Engineer: The target is phosphoribosylglycinamide formyltransferase 1 from Candidatus Falkowbacteria, possibly just one domain of it: MNRKIRIGIMISGTGTNMQAIVNACEEGKINGEVVFVGADKQAKGIEWARENKIPYFIVDYQRIKKSYQGDKYFKFDRNNKKIMALAKLVLGKSTYINEPLSYEAKIDYLIPKLIAEMELVKIIKEYRPANDSGFTWR

The starting design is a 69-residue minibinder: MSLLFPPAELLLDGLPPADFAVVMDFDDEDDPDRIITVIAVDDDGNVYIYRYDENGNQIGEPIKFRLDD

Folding the sequences together gives this model.
């Protein structure tokens, strides 16, 4: 059974991969539809999405990351139990941070990214346009 | 097409039965260890996180969880 997947794409620049995915969906190479594009700033890829009539939004990803980092003197607040558990799980199941960093430095690298990703997922799960643009959570 | 983003194609083929996915490609030229994150959500509200390198190789095992937990 073919499943047409709804795809959201988050970018920070020109969005070359976003454009490729949109074109692949339109060409039928991907059985899917891009239902939004989001960016962390007013990027060239957002203008491309607008010109191609793809719903878009801006999320200040850097503000989200900074709200959980504290000031630059301090390490990330490790009392956030949910995010710390997720970071440890990611490190335990992956070696994708192969740089010669200590365990603590790897945690510090991951935490802001995971927080921002979880905030974005929350926004996306509640992305139900009031005008019923066709996006529906099942 | 040679311009297709490999992780997106691999994602569509390897996902659990999901209605929705998000491709996160934030760290372009500013992060030499660029990691592309794909977040899939299935019908039951489970969230899966996949991570890929710039060549489309999956990094580690997918992470499954629920946001409501």

How does it sit?

Analyst: Binder residues 19 to 25 run alongside a target strand, making backbone hydrogen bonds with its R6, G8 and M10. The binder's N-terminal loop and helix cover target A20, I21 and I30, while its later strands reach target L89, M118 and V121. All structures here are models, so every effect on binding is a prediction rather than a measurement.

Engineer: Binder M24, in the pairing strand, lies against target M10, E117 and L120. What does M24G do?

Analyst: Predicted affinity is essentially unchanged, so the parent sequence stays. Glycine only grazes M10, but binder F26 picks up target A116 and new hydrogen bonds reach target S12 and Y109, which may compensate.

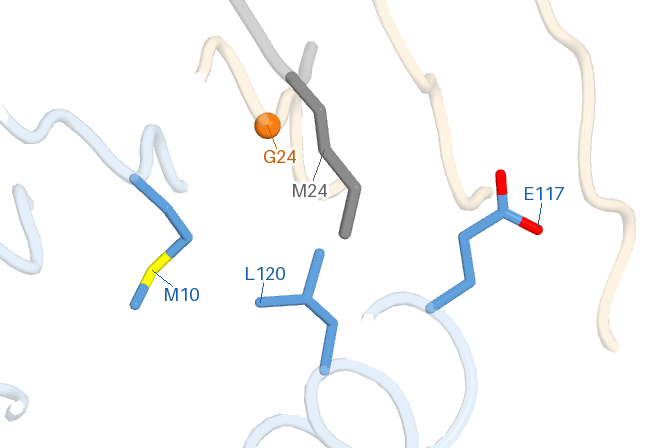
M24G near target M10, E117 and L120, with the old side chain gray, the new one orange and target residues blue. The close-ups each come from a single predicted structure, whose polar contacts are dashed; the text counts only contacts that most of the models share.

Engineer: In the same strand, F20 touches target R6, F36, I124, F135 and W137. What about F20Y?

Analyst: This mutant outperforms in silico and becomes the parent sequence. The ring keeps R6 and I124, trading the aromatic partners for target V121, K125 and R128. Its hydroxyl probably suits these more polar surroundings.

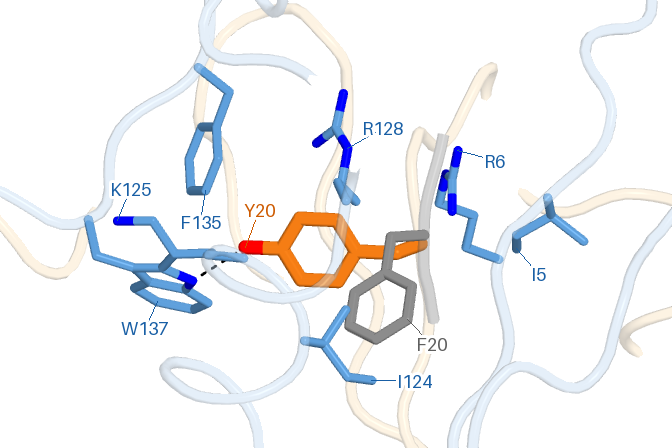
F20Y with target I5, R6, I124, K125, R128, F135 and W137.

Engineer: Binder M24 now rests on target M10 and E117. How does M24Y fare?

Analyst: Predicted affinity falls sharply, and the binder can no longer be placed reliably. Since glycine is tolerated here, the likely problem is a rigid ring too bulky for the space.

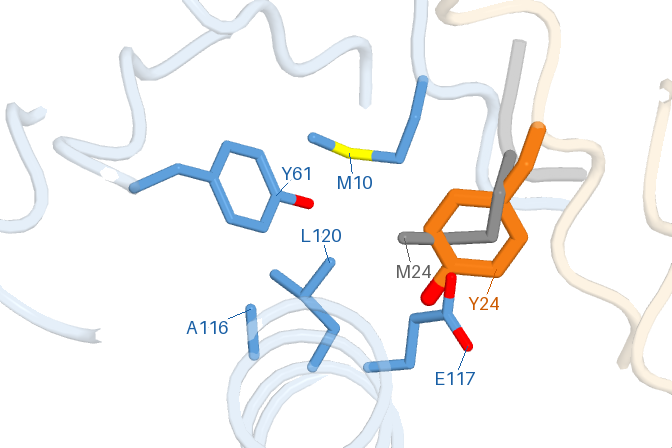
M24Y with target M10, Y61, A116, E117 and L120.

Engineer: Binder D43, in a loop, forms a salt bridge with target R3. And D43M?

Analyst: It performs about level with the parent sequence in silico and is not kept. Methionine merely brushes R3, suggesting that this salt bridge contributes little.

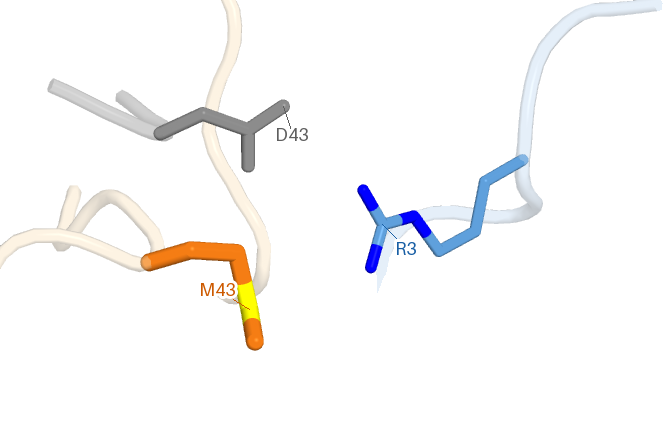
D43M beside target R3.

Engineer: Binder V23 pairs its backbone with target G8 and M10, and its side chain meets I9. What happens with V23A?

Analyst: The mutation is predicted to destabilize the complex severely, leaving no trustworthy pose. Valine favors strand geometry and offers more hydrophobic surface than alanine, so it probably both shapes and anchors the pairing.

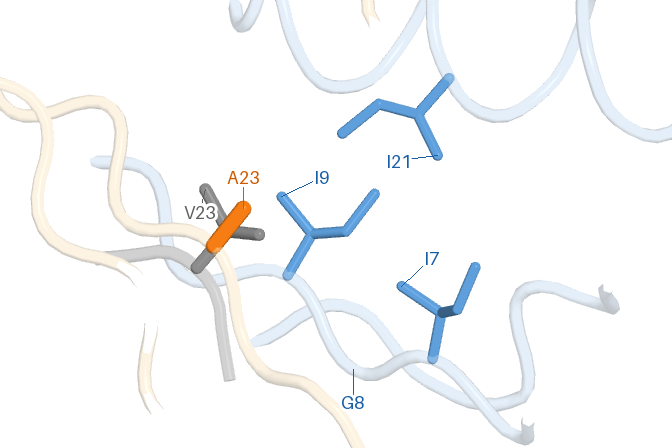
V23A with target I7, G8, I9 and I21.

Engineer: Binder E29 sits in a loop with no lasting target contact. Does E29Y change anything?

Analyst: Predicted affinity hardly moves, and the parent sequence stands. Tyrosine finds no stable partner either.

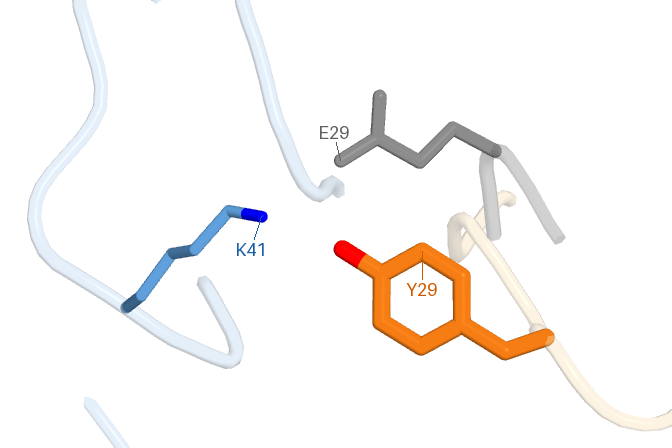
E29Y near target K41, with the old binder overlaid on the new pose.

Engineer: D33, further along that binder loop, also lacks a regular partner. What about D33K?

Analyst: Predicted affinity rises, and the mutation is carried forward. The lysine makes no persistent contact, but binder D28 now hydrogen-bonds to target Y61, and binder A21 meets target I5. The benefit looks indirect: a positive charge may ease repulsion within this very acidic loop and let it settle differently.

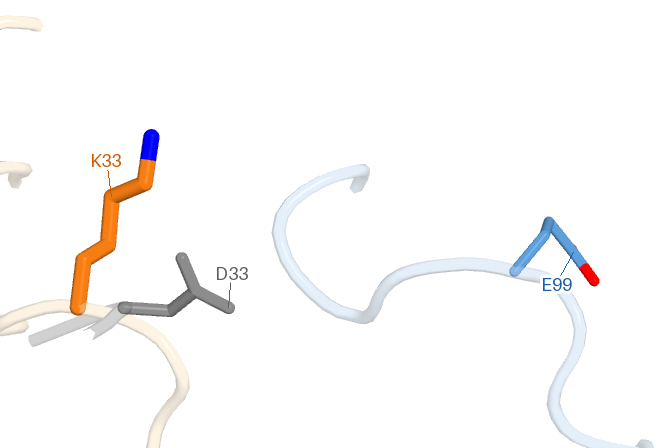
D33K with target E99.

Engineer: In the binder's helix, E9 only skims target A24, K29 and I30. How does E9D do?

Analyst: It is predicted to leave the complex about as stable, and is not adopted. The shorter side chain loses even those light contacts, apparently at little cost.

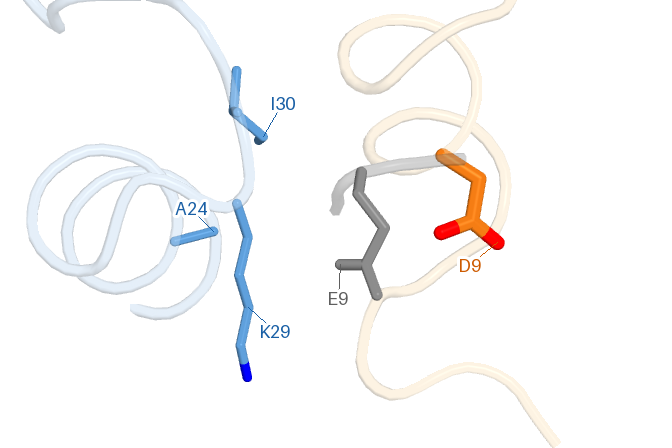
E9D with target A24, K29 and I30.

Engineer: In the current parent sequence, E29 touches target Q62 and forms a salt bridge with K66. What does E29L do?

Analyst: That mutant underperforms in silico. Leucine cannot pair with K66 and scarcely reaches Q62, and binder D28 loses its hydrogen bond to target Y61. The glutamate seems to matter now that the loop engages the target, which would explain why tyrosine was harmless earlier.

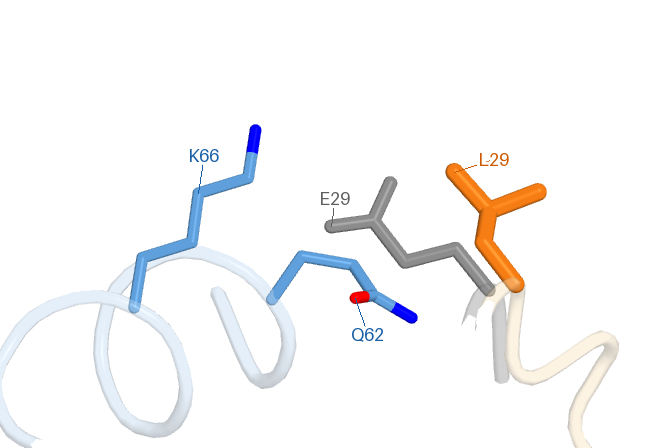
E29L with target Q62 and K66.

Engineer: Binder R34, in the same loop, has only a glancing contact with target S12. And R34I?

Analyst: Predicted affinity falls steeply. Isoleucine gains target Y96, but the binder loses contacts from A21 to target I5, V23 to I9 and D28 to Y61. Perhaps arginine helps organize the acidic loop, and replacing it disturbs the neighboring strand.

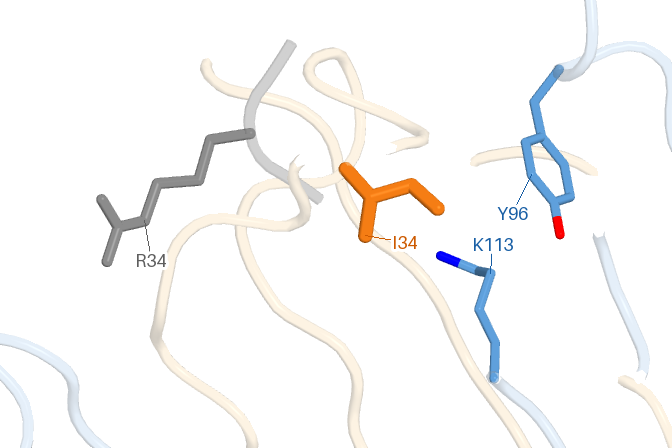
R34I with target Y96 and K113, the old binder overlaid on the new pose.

Engineer: Back at binder E9, with its faint contacts to target A24, K29 and I30, what about E9P?

Analyst: There is no real change in predicted affinity, so the parent sequence is retained. Proline settles against I30. It often disrupts helices, but is probably tolerated this close to the start of one.

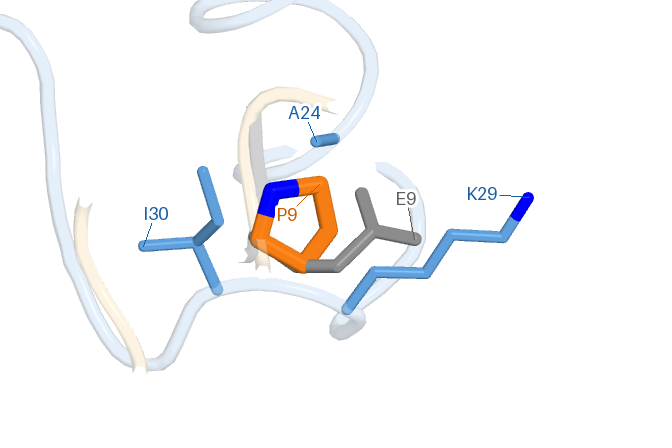
E9P with target A24, K29 and I30.

Engineer: Binder A21 touches target I5 and pairs its backbone with R6 and G8. How does A21I fare?

Analyst: It is predicted to stabilize the complex, and joins the parent sequence. Isoleucine keeps the backbone bonds and meets target I7 instead of I5. A branched, hydrophobic side chain likely suits both the strand and this nonpolar patch, outweighing losses such as the backbone bond from binder D19 to target R6.

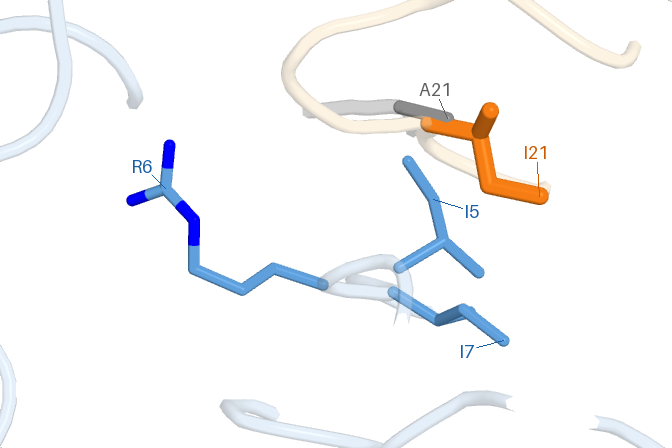
A21I with target I5, R6 and I7.

Engineer: Binder E61, in a loop, has a salt bridge to target K93 and a backbone bond to S94. What happens with E61S?

Analyst: The mutant roughly matches the parent sequence in silico and is set aside. Serine still touches K93 but makes neither bond, so both appear dispensable.

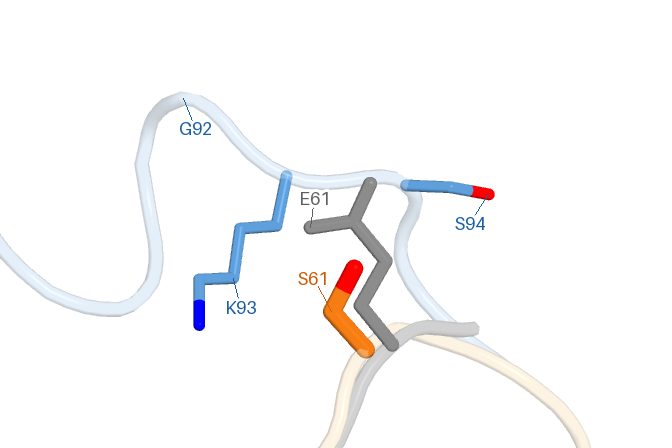
E61S with target G92, K93 and S94.

Engineer: Binder I21 lies against target I7 while pairing with R6 and G8. What about I21Q?

Analyst: A large fall in predicted affinity follows. The backbone bonds survive, but glutamine touches I5 instead of I7, and binder L11 loses target I21 and I30. Alanine also touched I5, so the likelier trouble is a polar amide among hydrophobic side chains.

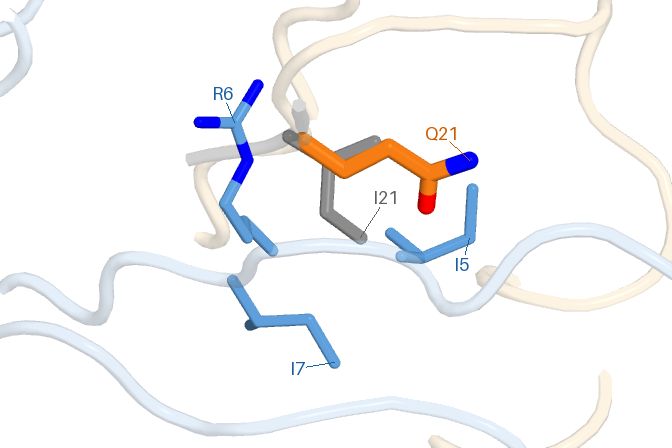
Binder I21Q with target I5, R6 and I7.

Engineer: A8, in the binder's helix, lightly touches target A20, A24 and I30. And A8S?

Analyst: It underperforms in silico. Serine makes similarly faint contacts, with target I21, A24 and I30, so the contacts alone explain little. Its hydroxyl may be unwelcome on this nonpolar face, and serine favors helices less than alanine.

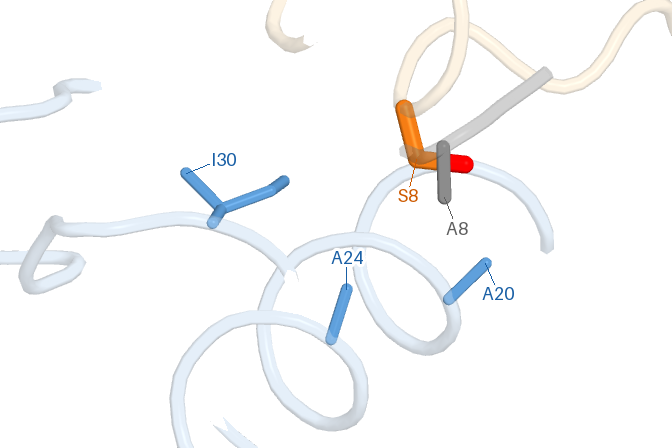
A8S with target A20, A24 and I30.

Engineer: Binder D27, early in the acidic loop, makes a backbone hydrogen bond to target S12. What does D27S do?

Analyst: It is predicted to destabilize the complex greatly. The S12 bond remains, while in the binder's helix E9 loses target K29 and L11 loses target I21. These distant changes offer no clear explanation, though the aspartate may help shape the loop.

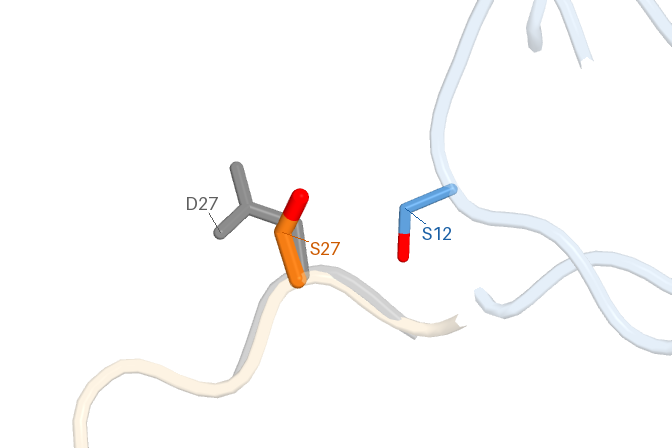
D27S beside target S12.

Engineer: Which design comes out best overall?

Analyst: The one carrying F20Y, D33K and A21I. It far outperforms the starting design in silico, with a confidently modeled interface. Its sequence is: MSLLFPPAELLLDGLPPADYIVVMDFDDEDDPKRIITVIAVDDDGNVYIYRYDENGNQIGEPIKFRLDD

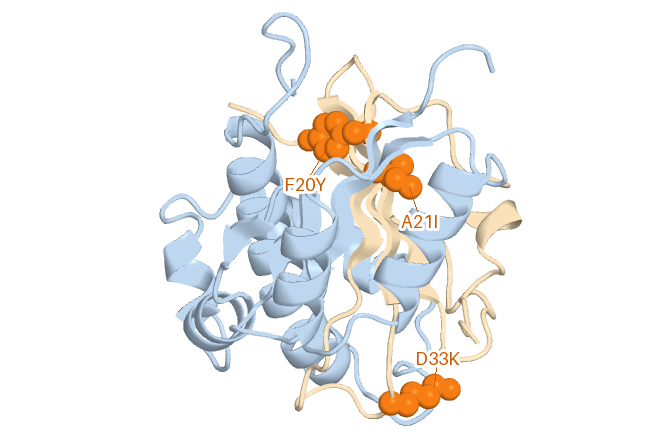
The final complex, with the target pale blue, the binder pale orange and side chains that differ from the start as orange spheres.

Engineer: So what does this target want from a binder?

Analyst: The predictions favor a strand paired with target R6, G8 and M10, with branched hydrophobic side chains at binder positions 21 and 23 against target I7 and I9. Tyrosine is preferred to phenylalanine at binder 20, while 24 accepts methionine or glycine. Binder L11, L12, F26, F65 and L67 add hydrophobic contacts, though their individual worth is untested.

In the binder's loop, the predictions favor acidic residues at 28 to 31 facing target K65, K66 and K113, with position 29 the only one of these probed. They also favor D27, K33 and R34, possibly for the loop's shape. Binder positions 9, 43 and 61 tolerate the substitutions tried. The changes they disfavor are polar side chains at binder 8 or 21, a smaller one at 23, a bulky ring at 24, serine at 27, and hydrophobic replacements for R34 or for E29 once it pairs with the target.